# Mutations at the interface of an antibody Fv and a putative PDDEXK endonuclease

The target is a putative PDDEXK endonuclease from Burkholderiaceae, and the binder is an antibody Fv.

Target sequence: MGMKSRTKGKVGEREIASIICDLTGWNVRRKVRQLDGESDLEGVPGWCVEVKRHATATRGDISAWWGQAVTQAIAEKAAPVLFYRKNRDEWRAVWALPELGAHGYAWTVEGCIELWAFVARESVVSKEAA

Starting binder, heavy and light variable domains: VH: EVQLQQSGAELVRAGSSVKMSCKASGYTFTKYNMNWVKQRPGQGLEWIGYIIPRLDFTKYNEKFKGKTTLTVDKSSSTAYMQLRSLTSEDSAVYFCARLDISIGFGIMDYWGQGTTLTVSS VL: DIQMTQTTSSLSASLGDRVTISCRASQDISNNLNWYQQKPDGTVKLLIYYTKFLQSGVPSRFSGSGSGTDYSLTISNLEQEDIATYFCQQSYSIPVTFGGGTKLEIK

Backbone model:
């Protein structure tokens, strides 16, 4: 892991925190002290966030990153979301629908951050109503 | 305490149909999916499908499409599985199992006791 | 469909032993692997989910490990109540599938 990779990861985490804050109004911030199995961000109710900012992203890369997001989410007892971005492209969000009963990458939802944020805000409202 | 109480053993003739039940208690029935699993004697387990009670939505293993129908009665918190055109290959123990999604993933955390089906020629 | 293989169908061990039960998937399942215990009376309960996480109420002598296609369940300090058949199950893709089971007997 080189300095450029570590620096790009920190910039990506700040970008995502800012975007989520803008979309939701939540106080989202990077975790200053990261431990193994912890999400990259705090302040996202019910979600465990994994952020990947790399030059390229193959299907195999995204699948592996999704596995990391799932592992962290189980440890934190939260729902996983993976945000990834490759060079010259937009941020993409990957999350699960647990009621489908399968959790491999092929059984995820993938789309723009705005769509995920809509879902994430609705899940908070639904839990409060229930 | 979560309990899934399944209906009693069935002895039925080949060619007929059977409908078995799985009554849930100790939790909010509509918040969890119900899975069904087949176990033939001396063999492993085979997933049949699930039903989402809130949506009355079903997903079947392709091997069981046409053989099975999953339904629910939300008012009695009961899931049902109907098997049709029975053959000796349908002789098995059938389990219902709740899919817990509270941890952001679906896991079959509680199982019924099983219903034994014997199909006679 | 993803095939789950437990090559050992039956296993004998002594009280207090450390036992390892293996499970192999026909493709990478990215740790989406669960373990179930079926007692002799037929009752089934979840032991471990997502490779290594213990279900509530399961004794800590049970542990799981693995990655990719190869997974295992370990029981340390074997007790009489551990007489059961153990099944692995993948939740990577529909249809979810189970291994053939490993029957554990105590000498």
């Amino acid at each position: 892991m080189g300095m450029k990779s570590r620096t790009k990861g920190k910039v990506g985490e700040r970008e995502i925190a800012s975007i989520i804050c803008d979309l939701t109004g939540w106080n989202v911030r990077r975790k200053v002290r990261q431990l193994d199995g912890e999400s990259d961000l705090e302040g996202v109710p019910g979600w465990c966030v994994e952020v990947k900012r790399h030059a390229t992203a193959t299907r195999g890369d995204i699948s592996a990153w999704w596995g990391q997001a799932v592992t962290q989410a189980i440890a934190e007892k939260a729902a996983p979301v993976l945000f990834y971005r490759k060079n010259r492209d937009e941020w993409r969000a990957v999350w699960a629908l647990p009621e489908l009963g399968a959790h491999g990458y092929a059984w995820t939802v993938e789309g723009c951050i705005e769509l995920w944020a809509f879902v994430a805000r609705e899940s908070v409202v639904s839990k409060e109503a229930a | 305490e979560v309990q899934l109480q399944q209906s009693g053993a069935e002895l039925v003739r080949a060619g007929s149909s059977v409908k078995m039940s799985c009554k849930a208690s100790g939790y909010t029935f509509t918040k969890y999916n119900m899975n069904w699993v087949k176990q033939r004697p001396g063999q492993g387990l085979e997933w049949i499908g699930y039903i989402i009670p809130r949506l009355d939505f079903t997903k079947y293993n392709e091997k069981f499409k046409g053989k099975t129908t999953l339904t629910v009665d939300k008012s009695s918190s009961t899931a049902y599985m109907q098997l049709r055109s029975l053959t000796s290959e349908d002789s098995a123990v059938y389990f219902c199992a709740r899919l817990d999604i509270s941890i952001g993933f679906g896991i079959m955390d509680y199982w019924g006791q099983g219903t034994t089906l014997t199909v006679s020629s | 469909d993803i095939q789950m293989t437990q090559t050992t169908s039956s296993l004998s061990a002594s009280l207090g032993d450390r036992v390892t039960i293996s499970c192999r998937a026909s493709q990478d399942i990215s740790n989406n692997l669960n373990w179930y215990q079926q007692k002799p009376d037929g009752t089934v309960k979840l032991l471990i989910y997502y490779t290594k996480f213990l279900q509530s109420g399961v004794p800590s002598r049970f542990s799981g490990s693995g990655s990719g296609t190869d997974y295992s369940l370990t029981i340390s300090n074997l007790e009489q109540e551990d007489i059961a058949t153990y099944f692995c199950q993948q939740s990577y893709s529909i249809p979810v599938t189970f291994g053939g089971g490993t029957k554990l007997e105590i000498k």

All structures and outcomes below come from computation, not measurement, and real binding may differ. H: and L: mark the binder's heavy and light chains; residues without a prefix belong to the target. Numbering runs sequentially along each chain.

## The site

The epitope joins a helix containing G67, V70, T71, I74 and A75 to a second segment, running from P98 to L100 and on through the loop G101 to W107. The first surface is largely nonpolar. The second offers exposed backbone, the charged E99, and the side chains of H103 and W107.

In the starting design, the heavy chain covers P98 to L100. The side chains of H:N33 and H:Y50 hydrogen-bond to the backbone of E99 and L100, while H:I101 lies against P98 and E99. H:F105 sits between I74 and H103. On the light chain, L:Y49, L:Y50 and L:F53 cover the helix, and CDR-L3 runs along the loop from A102 to W107.

## CDR-L3 along the target loop

Trial 1 combines L:S91N and L:I94N. In the starting design, L:S91 pairs backbone to backbone with H103, and L:I94 rests against A102 and W107. The double mutant scores above the starting design and becomes the baseline. L:N91 keeps the backbone pairing; L:N94 stays against W107 and its side chain hydrogen-bonds to the backbone of L100. A likely reason is that asparagine can satisfy exposed backbone where isoleucine cannot, though the two mutations are not separated.

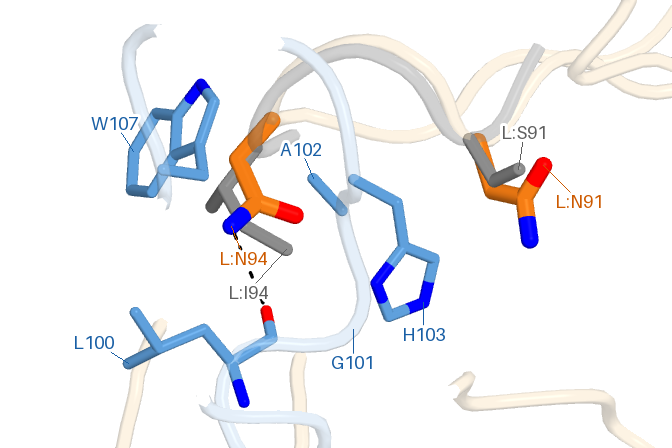
L:S91N and L:I94N near L100, H103 and W107, with the old side chains in gray, the new ones in orange and the target's residues in blue. Each close-up shows one of several predicted models, with close polar atoms joined by dashes; a bond that most other predictions lack is treated as absent in the text.

Trial 2 changes the same positions, with L:N91D and L:N94L. The residues replaced are the ones that pair with H103 and reach the L100 backbone. Computed binding goes down, and the baseline stands. The pose shifts: L:D91 now pairs with the backbone of Y105 and A106 and hydrogen-bonds to W107, while L:L94 touches A106 and W107. Leucine cannot replace the side-chain hydrogen bond to L100, which may contribute to the loss. New contacts elsewhere do not make up for it.

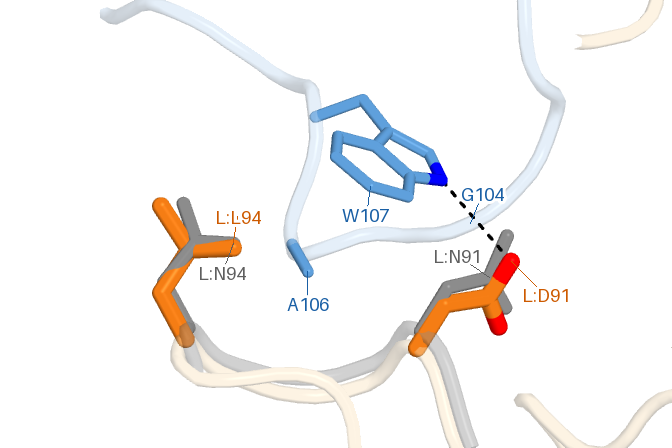
L:N91D and L:N94L near G104, A106 and W107, with the old binder laid onto the new pose.

Trial 3 pairs H:G104L with L:N91E. H:G104 comes only lightly near P98 and H103; L:N91 holds its backbone pairing with H103. The result is a predicted loss, so the baseline is kept. Again the pose shifts, and L:E91 pairs with the backbone of Y105 and A106. H:L104 reaches A78, but H:F105 leaves both I74 and H103. Losing that aromatic contact may matter, although neither mutation can be blamed alone.

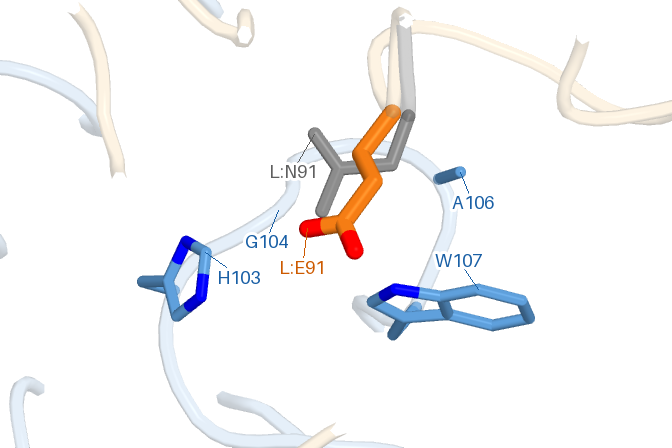
L:N91E near H103, G104, A106 and W107, with the old binder laid onto the new pose.

## The heavy chain over P98 to L100

Trial 4 tests H:I52A with H:I101Q. H:I52 makes only slight contact with E99, whereas H:I101 lies against P98 and E99. The pair scores level with the baseline, which is not replaced. H:A52 makes no lasting contact, and H:Q101 covers the same two residues as before. Position 101 perhaps needs to fill space more than it needs to be greasy.

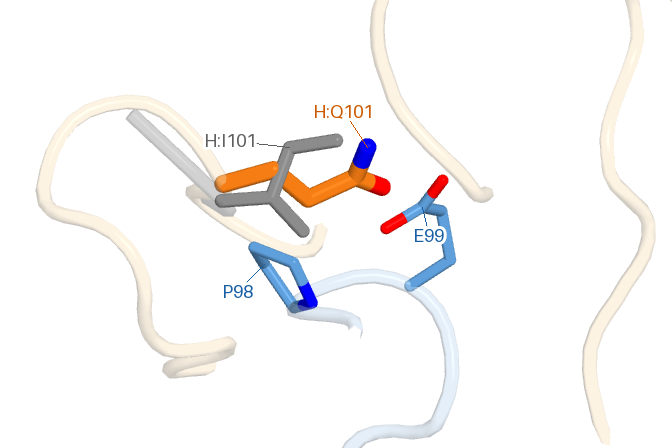
H:I101Q beside P98 and E99.

Trial 5 introduces H:L99Y and H:G104R. H:L99 lightly touches P98, E99 and G101, and H:G104 is close to P98 and H103. Predicted binding is far weaker, and the baseline remains. Yet the new contacts look favorable: the side chain of H:Y99 hydrogen-bonds to the backbone of G101, and H:R104 lies along A79 and P98. The contacts therefore do not explain the drop. One possibility is that bulk at 104 costs the loop the freedom glycine gives it.

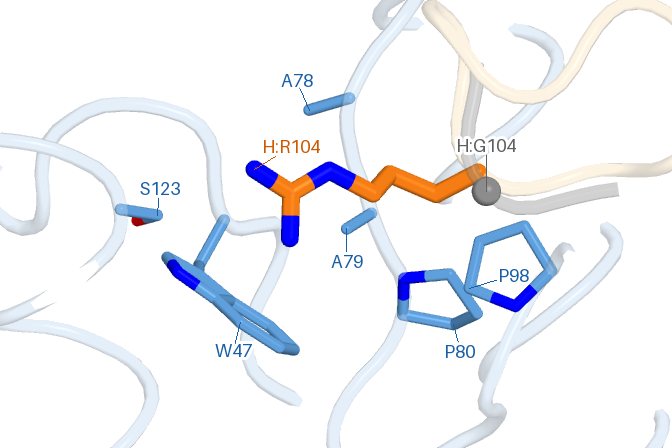
H:G104R near A78, A79, P80 and P98.

Trial 6 joins H:I101T to L:S93D. H:I101 covers P98 and E99; the side chain of L:S93 hydrogen-bonds to W107. Here the design scores above the baseline and takes its place. Both new residues keep the old contacts, and L:N91 now also touches H103. The negative charge of L:D93 may strengthen the bond to W107, but the contact changes are small and the two mutations are untested apart.

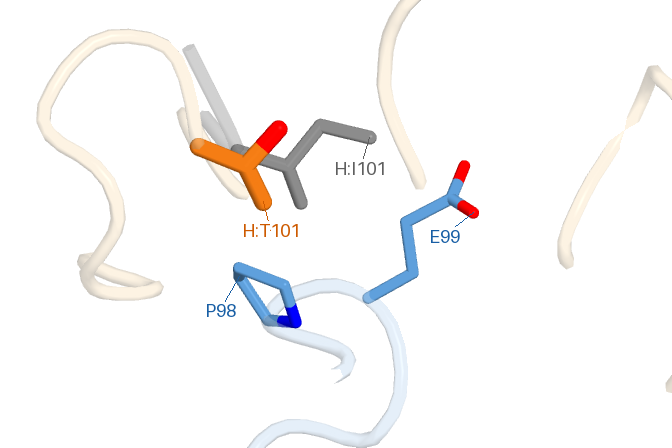
H:I101T beside P98 and E99.

Trial 7 applies H:N33H and H:Y50M. Both original side chains hydrogen-bond to target backbone, H:N33 at E99 and H:Y50 at L100, and both also lie against those residues. Predicted binding is weaker, leaving the baseline in place. H:H33 and H:M50 still touch this segment, but neither hydrogen bond survives, and the salt bridge between H:R54 and E99 disappears too. For H:M50 the likely reason is simple: methionine has no hydroxyl to replace tyrosine's. The share due to each mutation is unknown.

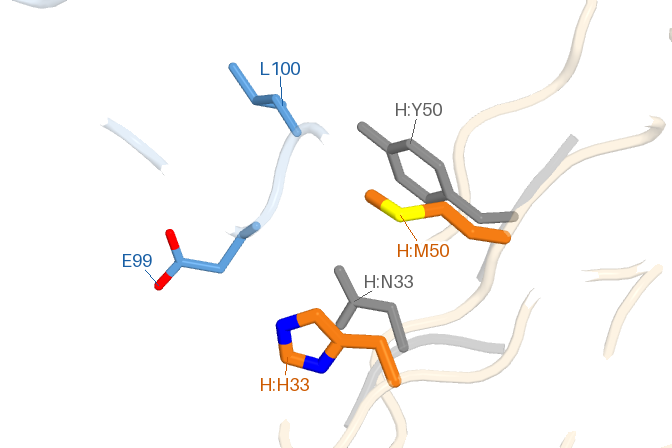
H:N33H and H:Y50M near E99 and L100.

## CDR-L1 and the helix-facing aromatics

Trial 8 is a single mutation, L:N32Q. L:N32 makes only marginal contact with H103. The variant scores below the baseline and is not carried forward. This happens even though the side chain of L:Q32 hydrogen-bonds to the backbone of H103 and lies against that residue. At the same time, L:N91 loses its contact with H103, so the longer side chain may crowd its neighbor.

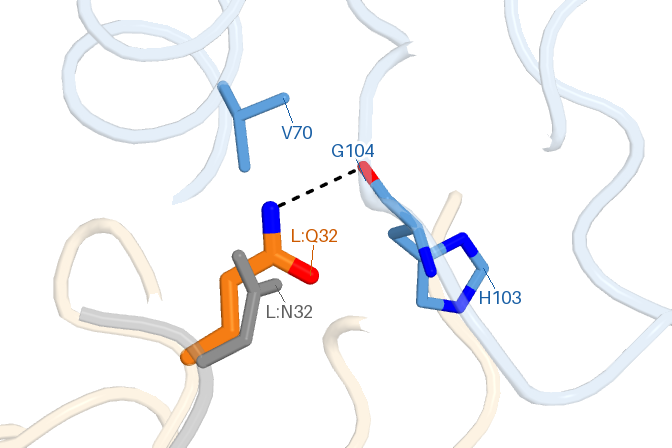
L:N32Q near V70, H103 and G104.

Trial 9 replaces two aromatic residues, with H:F105D and L:F53I. H:F105 nestles among V70, I74 and H103, and L:F53 covers I74 and A75. Computed binding goes down by a large margin, and the baseline holds. The model no longer settles on a reliable arrangement, so the new contacts cannot be read. A charged aspartate is a poor match for nonpolar V70 and I74, which may account for part of the drop; L:F53I could also contribute.

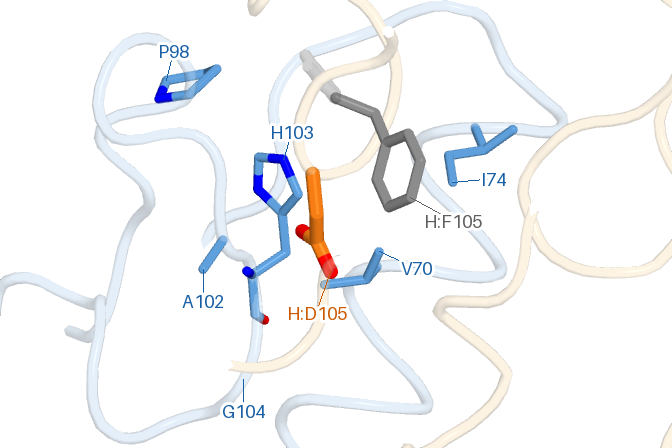
H:F105D near V70, I74 and H103, with the variant laid onto the earlier design's pose.

## CDR-H3 between E99 and H103

Trial 10 makes one change, H:L99I, at a leucine that lies against E99. It brings a predicted loss, and the baseline is retained. H:I99 gives up E99 and comes only loosely near P98 and G101. L:Y50 also loses a hydrogen bond to T71, and L:N91 its contact with H103. Since both residues are equally nonpolar, side-chain shape is the likelier cause.

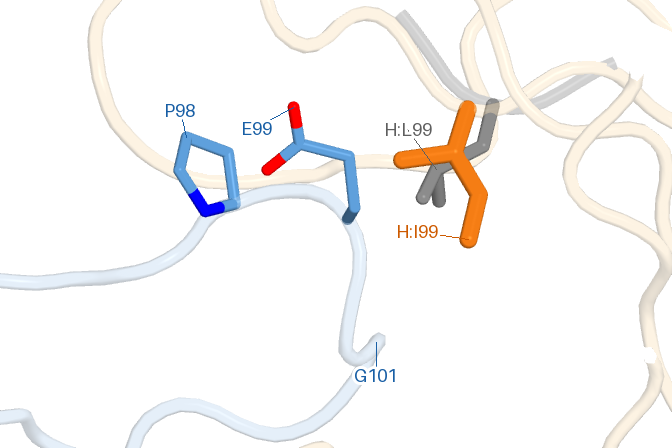
H:L99I near P98, E99 and G101.

Trial 11 is H:G106P alone. The backbone of H:G106 hydrogen-bonds to H103. Predicted binding is stronger with proline, and this design becomes the baseline. The hydrogen bond is gone, as are the L:Y50 bond to T71 and the L:N91 contact with H103, but H:P106 now rests against P98 and H103. Proline probably helps by adding nonpolar surface where glycine has no side chain.

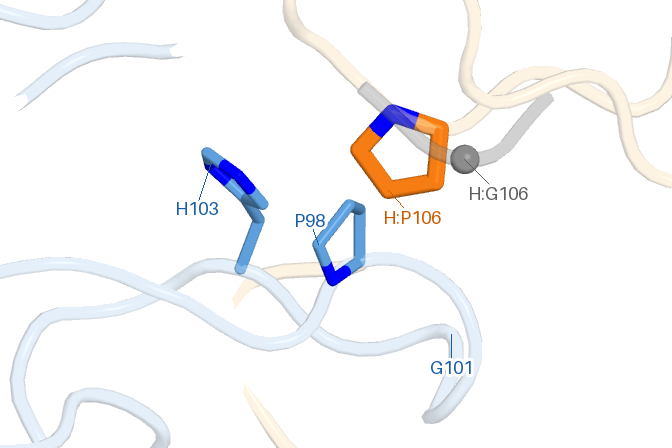
H:G106P near P98, G101 and H103.

## The aromatic cluster around I74

Trial 12 brings together L:F53Y and L:V96T. L:F53 lies against I74, while L:V96 has no lasting contact with the target. The outcome is unchanged within the model's resolution, and the baseline stays. L:Y53 still covers I74, and L:T96 remains out of contact. Several neighboring contacts rearrange, some gained and some lost. Tyrosine keeps the aromatic ring, which may be why so little changes.

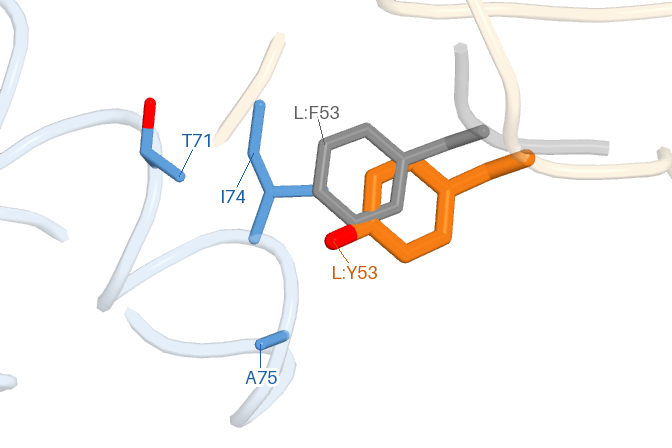
L:F53Y near T71, I74 and A75.

Trial 13 is the single mutation H:F105L, at a phenylalanine set against I74 and H103. The leucine variant scores below the baseline, which is kept. H:L105 touches the same two residues, and H:P106 even gains G101 and A102. With the contact partners preserved, the loss plausibly reflects the missing aromatic ring.

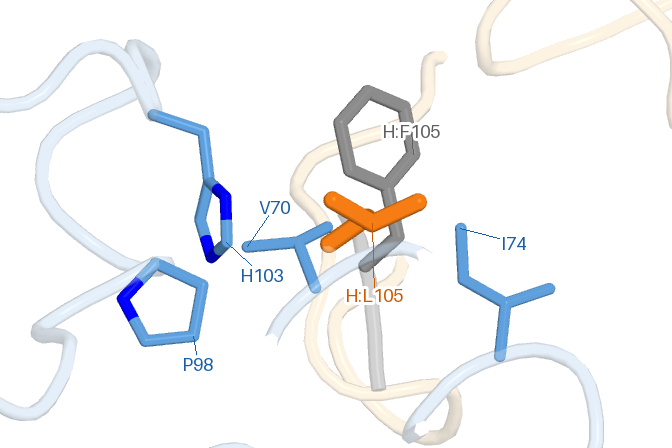
H:F105L near V70, I74, P98 and H103.

Trial 14 turns both aromatics into tyrosines, with H:F105Y and L:F53Y. Before the change, H:F105 touches I74 and H103, and L:F53 touches I74. Computed binding is about the same, so the baseline is not replaced. H:Y105 also reaches V70, and L:Y53 also reaches A75, while other contacts shift both ways. Both rings are retained, which fits the flat result.

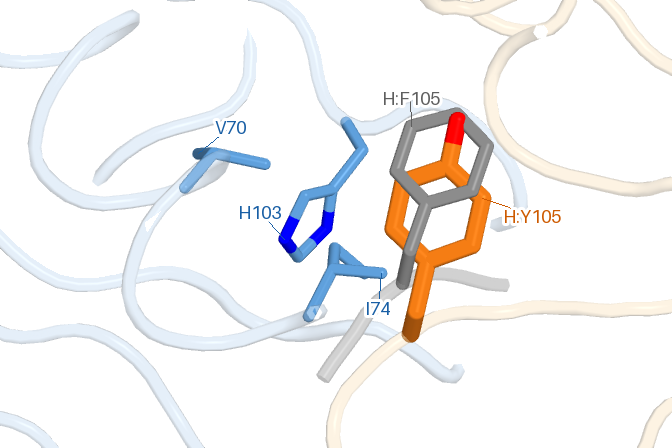
H:F105Y near V70, I74 and H103.

Trial 15 couples L:Y50L with L:F53Y. The side chain of L:Y50 hydrogen-bonds to the backbone of G67 and covers V70, T71 and I74; L:F53 lies against I74. Predicted binding is weaker, and the baseline stands. L:L50 keeps V70 and I74 but loses T71 and the hydrogen bond, while L:Y53 still covers I74. Because L:F53Y sits in two pairs that score level, suspicion falls on L:Y50L: leucine has no polar group to bond with G67.

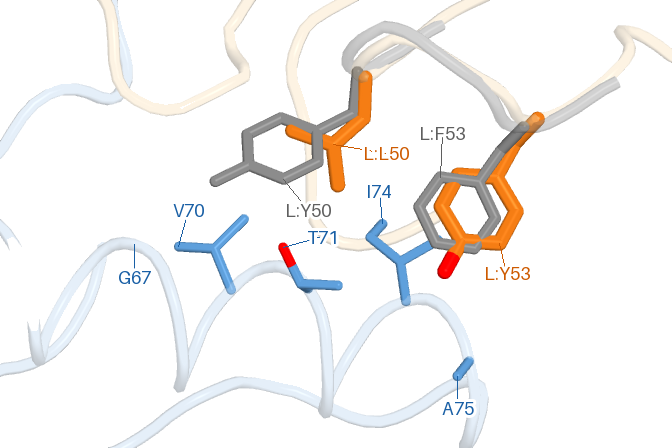
L:Y50L and L:F53Y near G67, V70, T71 and I74.

Trial 16 tests H:F105Y by itself, again where phenylalanine meets I74 and H103. It scores level with the baseline, which remains in place. H:Y105 keeps both contacts and adds V70. The added hydroxyl seems to be tolerated without a detectable benefit.

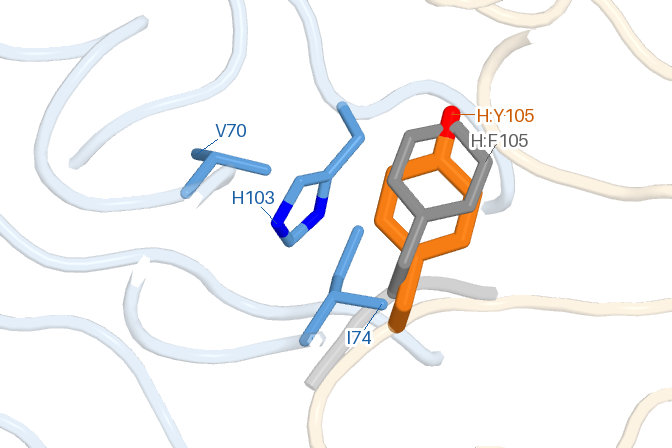
H:F105Y near V70, I74 and H103.

## The best design

The best design overall is the one from trial 11. It carries L:S91N, L:I94N, H:I101T, L:S93D and H:G106P, and it scores far above the starting design.

Best binder, heavy and light variable domains: VH: EVQLQQSGAELVRAGSSVKMSCKASGYTFTKYNMNWVKQRPGQGLEWIGYIIPRLDFTKYNEKFKGKTTLTVDKSSSTAYMQLRSLTSEDSAVYFCARLDTSIGFPIMDYWGQGTTLTVSS VL: DIQMTQTTSSLSASLGDRVTISCRASQDISNNLNWYQQKPDGTVKLLIYYTKFLQSGVPSRFSGSGSGTDYSLTISNLEQEDIATYFCQQNYDNPVTFGGGTKLEIK

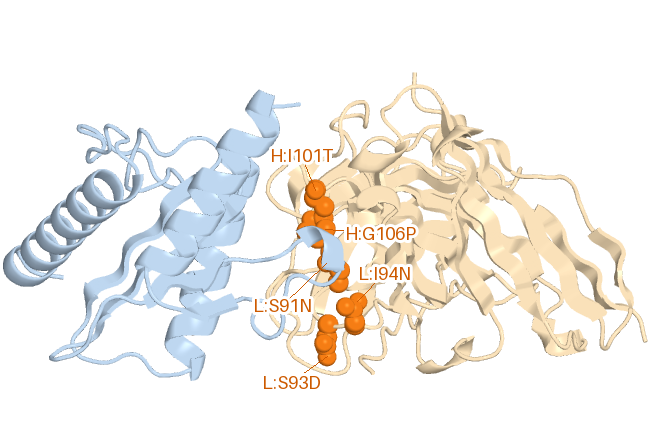
The whole final complex, with the target in pale blue, the binder in pale orange and the side chains that differ from the start as orange spheres.

## What this target wants from a binder

Over the V70 and I74 helix, the predictions favor aromatic side chains. At H:105, phenylalanine and tyrosine are equivalent, leucine is worse, and aspartate appears in a pair that fails badly. L:53 likewise accepts either aromatic. L:Y50 adds a hydrogen bond to its ring and is probably worth keeping.

Along P98 to L100, the predictions favor side chains that bond to exposed backbone: H:N33, H:Y50 and L:N94. The evidence is shared between paired mutations, so the weight of each is uncertain. H:R54 complements the charge of E99. H:L99 should stay leucine, since even isoleucine costs predicted binding. H:101 is more forgiving, as isoleucine, glutamine and threonine all keep its contacts.

Near H103 and W107, proline at H:106 is the clearest single gain. Aspartate at L:93 is favored only alongside H:I101T. Asparagine suits L:91, whereas aspartate and glutamate there each accompany a shifted pose and a loss. Lengthening L:N32 is best avoided, and so, more tentatively, is any bulk at H:G104, because both substitutions tried there belong to losing pairs.

The broader lesson is that new contacts alone do not predict a better score. Several variants gain hydrogen bonds and still fall below the baseline, so an added contact has to be weighed against what its neighbors lose.